# Oil between charges: a minibinder for a DUF7079 protein

A binder at this site had to cover an oily patch while accommodating the charges around it. The target, a DUF7079 domain-containing protein from Pseudomonadota, presented Phe19, Leu62, Leu95, Val96 and Ile100, flanked by Lys63 and an acidic loop of Asp21, Thr22 and Glu23. Every structure and outcome here was computed, so all statements about binding are predictions.

Target sequence: MRSVDTNRLKIWQALSSLFLDTEIDPLTYDAIARAIRESGYSQEEVQRILWNEVFPVLQANLKCVAGEWAGWSDAWLVENLRVVDEPQSRHPRGLVAREIGKCWQNIIRALGKTDTVAGQ

Starting 67-residue binder: DEQLELFVRLAQNPNLSGVMEAVLIEQAVEHFRRFPESRDFFFREVRRRVADPERAEEFILIIRRAE

Co-folded model of the target and the binder:
Amino acid sequence: MRSVDTNRLKIWQALSSLFLDTEIDPLTYDAIARAIRESGYSQEEVQRILWNEVFPVLQANLKCVAGEWAGWSDAWLVENLRVVDEPQSRHPRGLVAREIGKCWQNIIRALGKTDTVAGQ
Amino acid sequence: DEQLELFVRLAQNPNLSGVMEAVLIEQAVEHFRRFPESRDFFFREVRRRVADPERAEEFILIIRRAE
């Protein structure tokens, strides 16, 4: 079985929720932002993970003719995603990429909320 | 066919995510590029089977724009 860093797998799992068939609520965006903060990855690193590692695989998986989709297991993500430690490649285009970009902006907004120091 | 059935079922989901909606649109556009003669039949079936006519026309417009 392939192994991957636990924090990266948590980021993969959190980002995979953007590809679900049901509208994502604000509490879910807050949970994703929390996962990002706990991961030790910078916002820029997570953005690269989204576009280099998660988006290409998951958007292709969704385009298979299948029933309703409720998510991916950790084992599935480990087996099907790959670490790509390179600068972000070409800017993705198309309607799916545009929608994921909107979701990413919601995550950024949620991260801005959690930039406030606890106890302030 | 399977693609039409899935499209109609998901198109009527009021909580459908924007991401999945985009997937359905891109799948339809890709299908019409390979089989352009299926386009009119697909649009007729969407109009017939999607209960809300405004929703049906919205999807058809989006597909036409994406083509």

The binder approached with helix 1, helix 2 and the loop joining them. Each mutant was built from, and compared with, the best design so far, called the baseline. Mutations always refer to the binder.

## The binder's loop and its flanks

Leu10Asp + Leu16Glu ranked far lower, and the mutant could not be placed reliably on the target. Leu10 in helix 1 had grazed target Glu68, while Leu16 in the loop had brushed target Asp21 and Glu23. Both new carboxylates would have faced acidic neighbours, making repulsion a plausible cause.

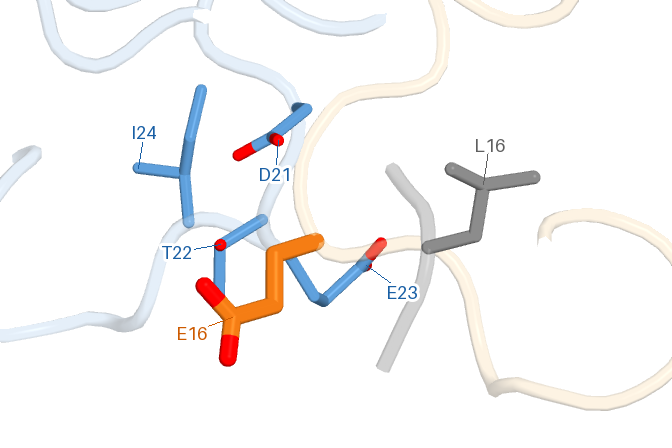
Leu16Glu overlaid on the baseline pose near target Asp21 and Glu23, with the old side chain gray, the new one orange and target residues blue. Each close-up shows one of several predicted models, with close polar atoms joined by dashes; the description keeps to bonds found in a majority of the models.

Ser17His + Ala22Arg also ranked far lower, with no dependable binding mode. Loop residue Ser17 had hydrogen-bonded to the backbone of target Leu20 and Asp21 and rested against Thr22. Ala22, in helix 2, had nestled against target Leu95 and Val96. Either larger side chain may have crowded a close fit.

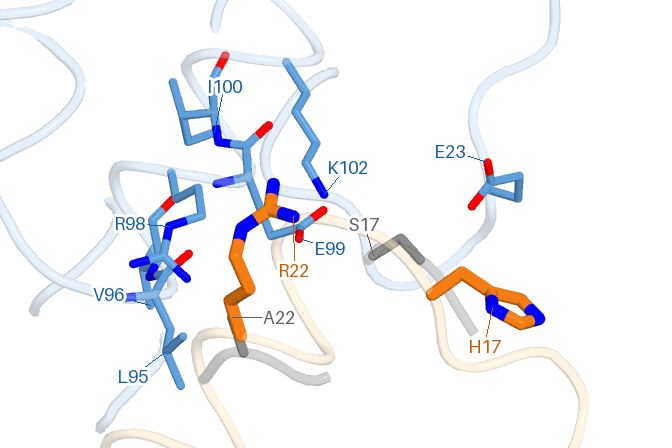
Ser17His and Ala22Arg overlaid on the baseline pose near target Glu23, Leu95 and Val96.

With Leu16Trp + Ser17Leu, the design ranked far lower and its docking was again uncertain. Leucine lacks the hydroxyl that lets serine bond to a backbone, and tryptophan added bulk beside the target's polar loop. Their effects could not be separated.

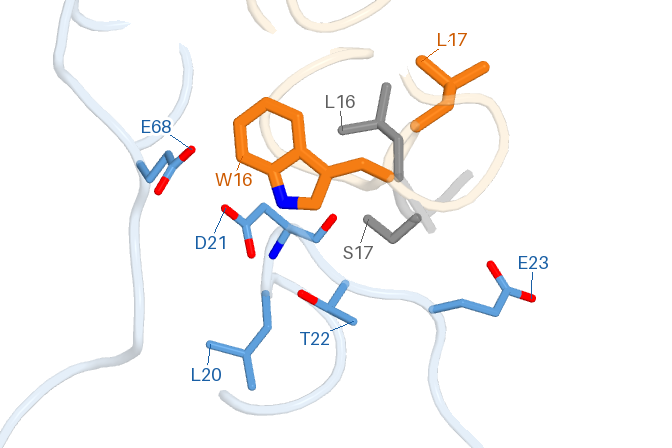
Leu16Trp and Ser17Leu overlaid on the baseline pose beside target residues Leu20 to Glu23.

## Helix 1 and the rim of the site

Glu2Pro ranked higher and became the baseline. The glutamate had made no lasting contact, and the proline only skimmed target Val65, too little to explain the gain. Proline is often comfortable at the start of a helix, and removing a negative charge may also have helped.

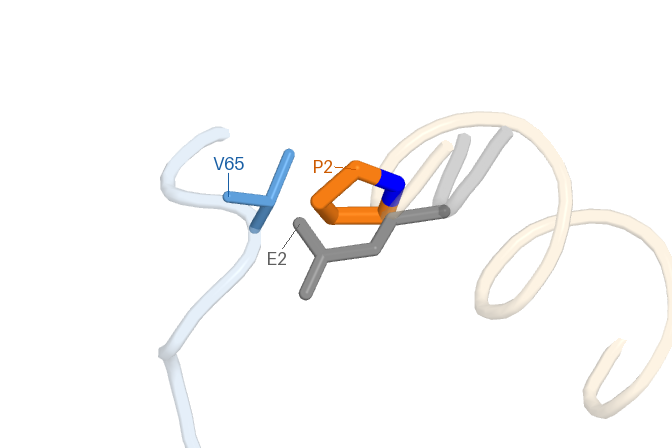
Glu2Pro beside target Val65.

Leu6Phe + Asn13His ranked lower. In helix 1, Leu6 had leaned on target Trp69, whereas the phenylalanine met Val65 instead. In the loop, histidine pressed against target Asp21 and Thr22, which Asn13 had only brushed. Closer contact brought no net benefit, perhaps because the rings fitted awkwardly.

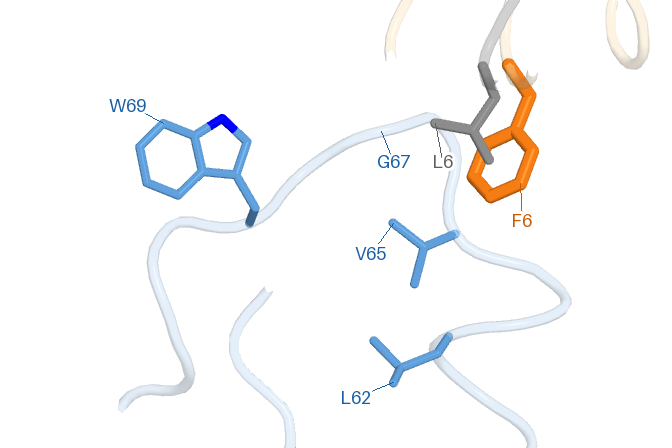
Leu6Phe near target Val65 and Trp69.

The next mutant, Arg9Lys + Asn15Val, ranked lower too. Arg9 had formed a salt bridge with target Glu68 in the starting design, but by now merely grazed Trp69, and lysine made no persistent contact. The likelier cost lay in the loop, where Asn15 had shared a backbone hydrogen bond with target Glu23. Valine lost it and only brushed Asp21 and Thr22, possibly because its branched side chain favors a different backbone shape.

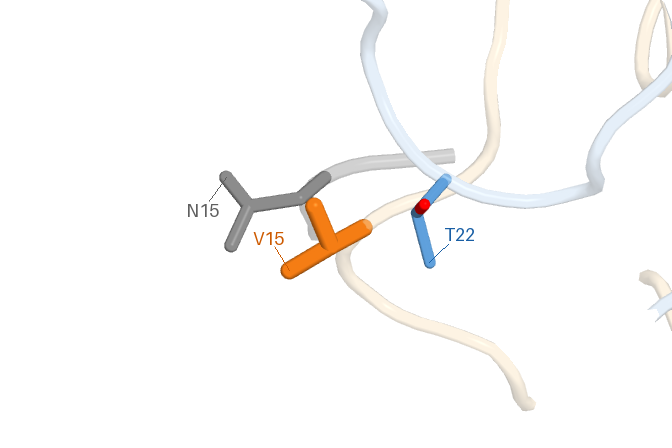
Asn15Val beside target Thr22.

Leu10Arg + Gln27Met ranked higher, and both mutations were carried forward. Where leucine had lightly touched target Asp21 and Trp69, arginine lay against both and formed a salt bridge with Asp21. In helix 2, methionine gave up glutamine's hydrogen bond to the backbone of target Lys63 but stayed against that residue, whose long carbon chain can suit a nonpolar partner.

Binder Asn13 also gained a hydrogen bond to target Thr22, while binder Met20 and Glu26 lost packing with target Trp69 and Lys63, respectively. Charge pairing was an appealing explanation, but neither mutation was tested alone.

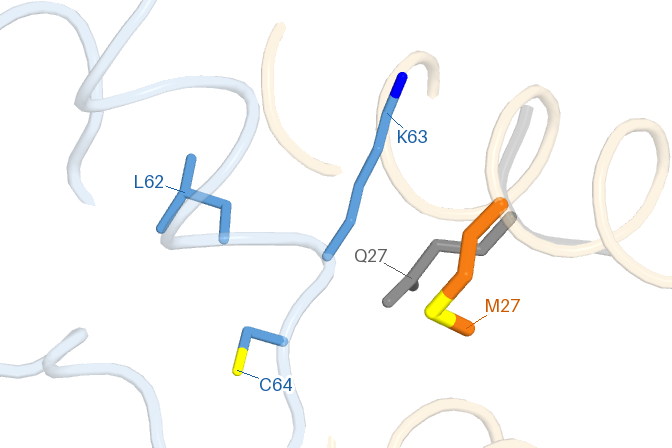
Gln27Met near target Leu62, Lys63 and Cys64.

Leu6Gln ranked about level with the baseline and was not kept. Glutamine preserved the contact with target Trp69 and added a hydrogen bond to the backbone of Val65, but binder Asn13 lost its bond to target Thr22. The changes may have cancelled out.

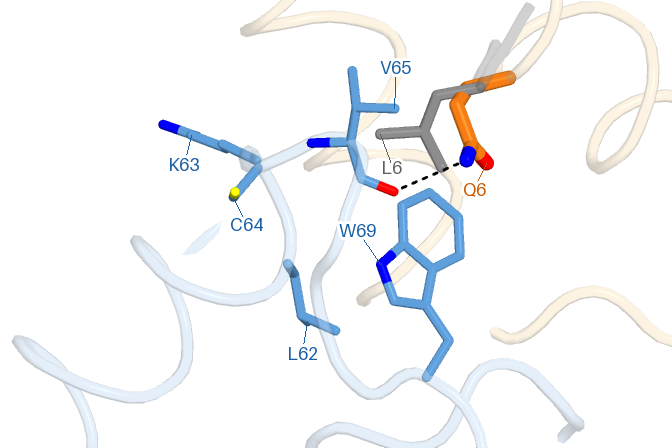
Leu6Gln near target Val65 and Trp69.

Arg9Gly left the ranking essentially unchanged, so the baseline stood. The faint contact with target Trp69 disappeared, and binder Glu26 settled back against target Lys63. Evidently the arginine contributed little at this stage.

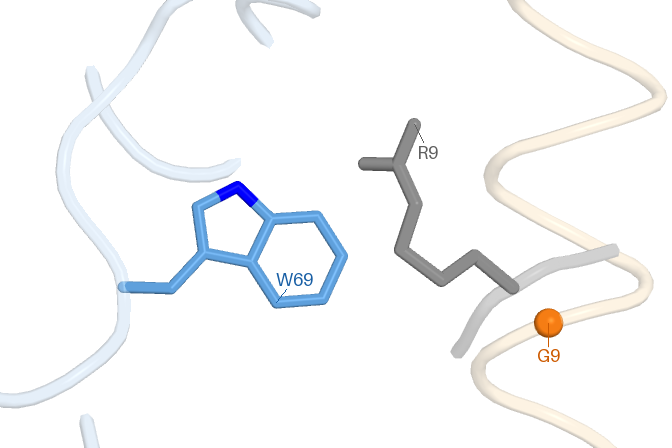
Arg9Gly near target Trp69.

Leu6Phe + Ser17Asp ranked far lower. Phenylalanine kept contact with target Trp69 and added Val65, but the loop fared badly. Aspartate sat against target Thr22 and Glu23 without serine's bonds to Leu20 and Asp21. Binder Asn13 and Asn15 also lost their hydrogen bonds, to target Thr22 and Glu23. An acid in this acidic stretch probably disrupted the pairing, although Leu6Phe may have shared the blame.

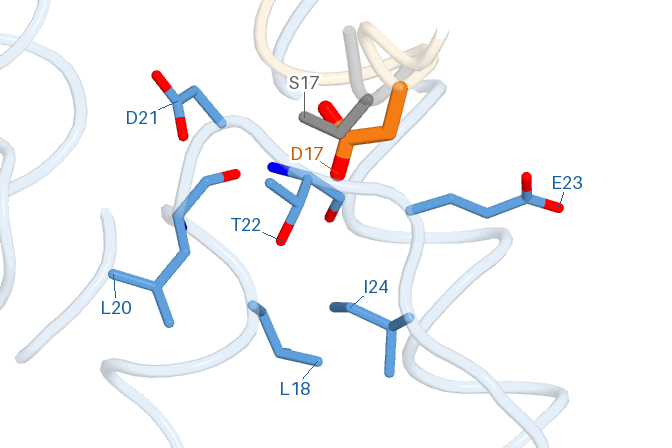
Ser17Asp among target Leu20, Asp21, Thr22 and Glu23.

## Around helix 2 and the oily patch

Val19Trp alone ranked far lower, leaving no credible model of the complex. Valine, in helix 2, had fitted against target Phe19, Glu99 and Ile100. Tryptophan is also hydrophobic, so its much larger ring system was the likely problem.

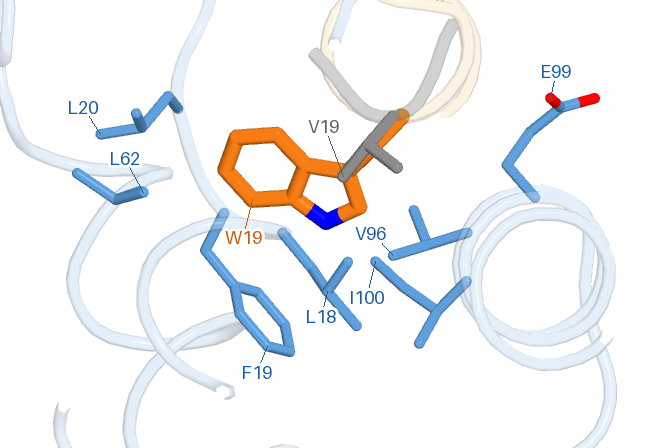
Val19Trp overlaid on the baseline pose near target Phe19, Glu99 and Ile100.

Arg10Phe + Val19Asn likewise ranked far lower and could not be docked with any certainty. Phenylalanine could not reproduce arginine's salt bridge with target Asp21, while asparagine put a polar amide where valine had met target Phe19 and Ile100. Either loss could have been decisive.

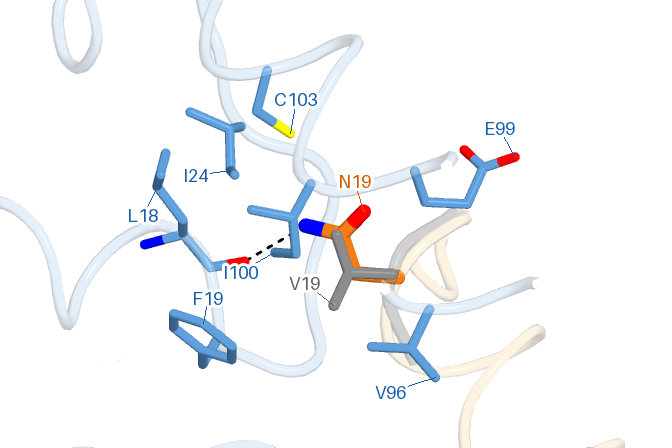
Val19Asn overlaid on the baseline pose near target Phe19, Val96 and Ile100.

Gln3Met + Glu21Arg ranked higher and supplied the next baseline. In helix 1, Gln3 had grazed target Lys63 and Val65, but methionine made no lasting contact. Neither did the old or new residue at binder position 21, in helix 2. Binder Leu6 and Arg10 lost their packing against target Trp69, and Arg10 now hydrogen-bonded to the backbone of target Leu62. These contacts did not explain the gain, though a more positive binder may have suited the acidic surroundings.

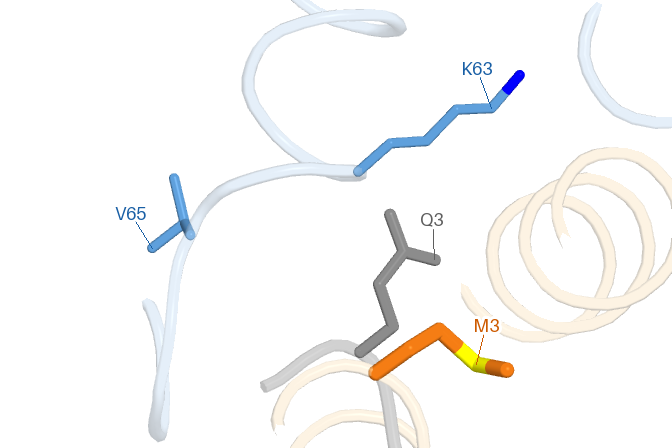
Gln3Met near target Lys63 and Val65.

For Ala22Tyr + Glu26Tyr, the ranking was far lower and no trustworthy pose emerged. Both original residues had lain against target Leu95 and Val96. Glu26 had also hydrogen-bonded to their backbones and formed a salt bridge with target Lys63. Tyrosine could not supply that charge, and the rings probably crowded the surface.

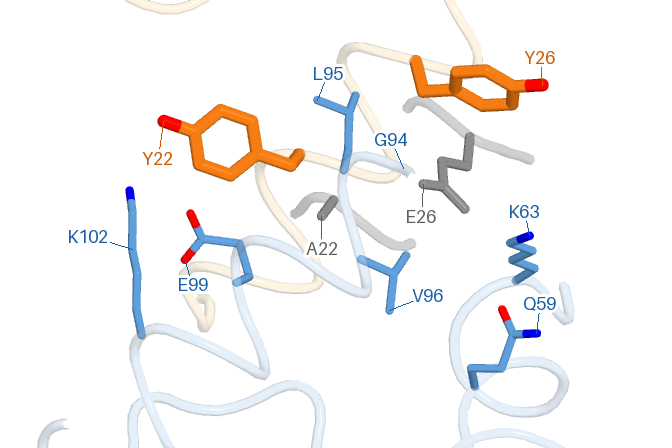
Ala22Tyr and Glu26Tyr overlaid on the baseline pose near target Lys63, Leu95 and Val96.

## Along the target's acidic loop

Arg10Lys + Leu16Asp ranked lower. Lysine traded arginine's bond to the backbone of target Leu62 for a salt bridge with Asp21. Aspartate, like leucine, only brushed target Asp21 and Glu23, but brought a like charge near them, which may have outweighed the new ion pair.

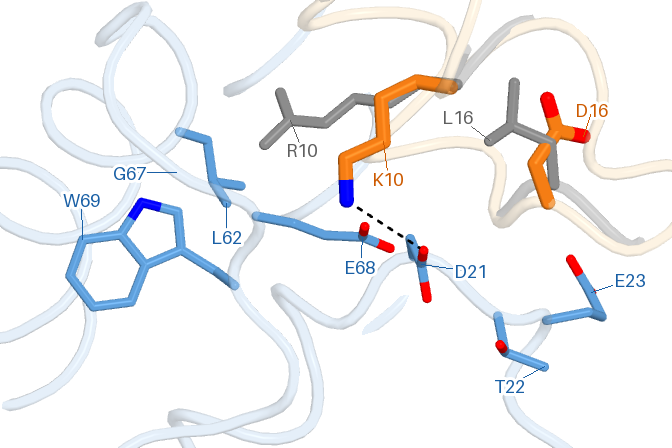
Arg10Lys and Leu16Asp near target Asp21, Glu23 and Leu62.

Asn13Ala + Leu16Lys also ranked lower. Alanine lost the hydrogen bond to target Thr22 and only skimmed Asp21, to which the lysine bonded through its backbone. Binder Leu6 gained contact with target Lys63 and Trp69, and binder Arg9 bonded to the backbone of target Val65. However, binder Asn15 and Ser17 lost their hydrogen bonds to the target's loop, which probably cost more than those additions returned.

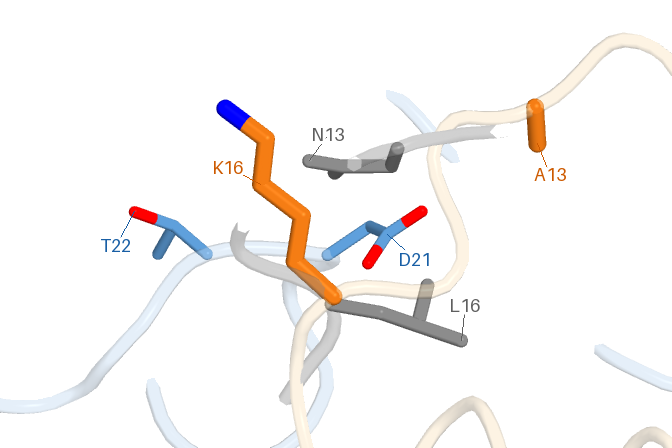
Asn13Ala and Leu16Lys beside target Asp21 and Thr22.

## The whole interface

The best design combined Glu2Pro + Gln3Met + Leu10Arg + Glu21Arg + Gln27Met. It ranked far higher than the starting binder, with a confidently predicted interface.

Final binder: DPMLELFVRRAQNPNLSGVMRAVLIEMAVEHFRRFPESRDFFFREVRRRVADPERAEEFILIIRRAE

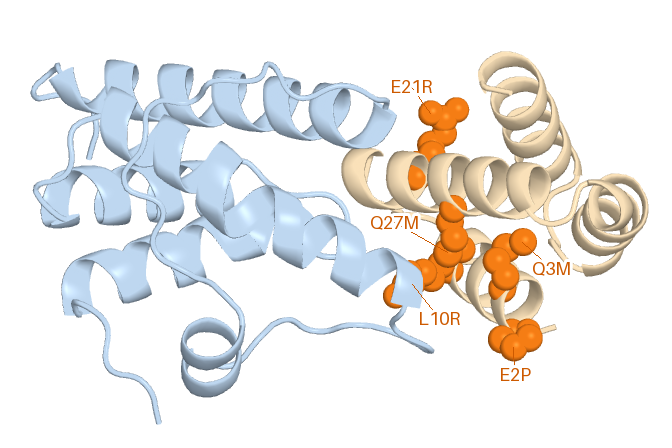
The final complex, with the target pale blue, the binder pale orange and side chains that differ from the start as orange spheres.

The predictions favored a close-fitting nonpolar face on binder helix 2. Val19 met target Phe19 and Ile100, Met20 and Val23 covered target Leu62, and Ala22, Val23 and Ile25 lay along target Leu95 and Val96. Compact side chains looked best at positions 19 and 22, although only Val19Trp tested this in isolation. Binder Glu26 and Glu30 supplied acids for target Lys63, with Met27 alongside.

At the acidic loop, the models favored preserving the hydrogen bonds of binder Asn13, Asn15 and especially the small, polar Ser17. Arginine at position 10 offered a long, positive hydrogen-bond donor nearby, whereas positions 6 and 9 tolerated glutamine and glycine, respectively. The predicted choices to avoid were bulk at binder positions 17, 19 and 22, loss of the acid at 26, and new negative charges at 10, 16 or 17, bearing in mind that most were tested only in pairs.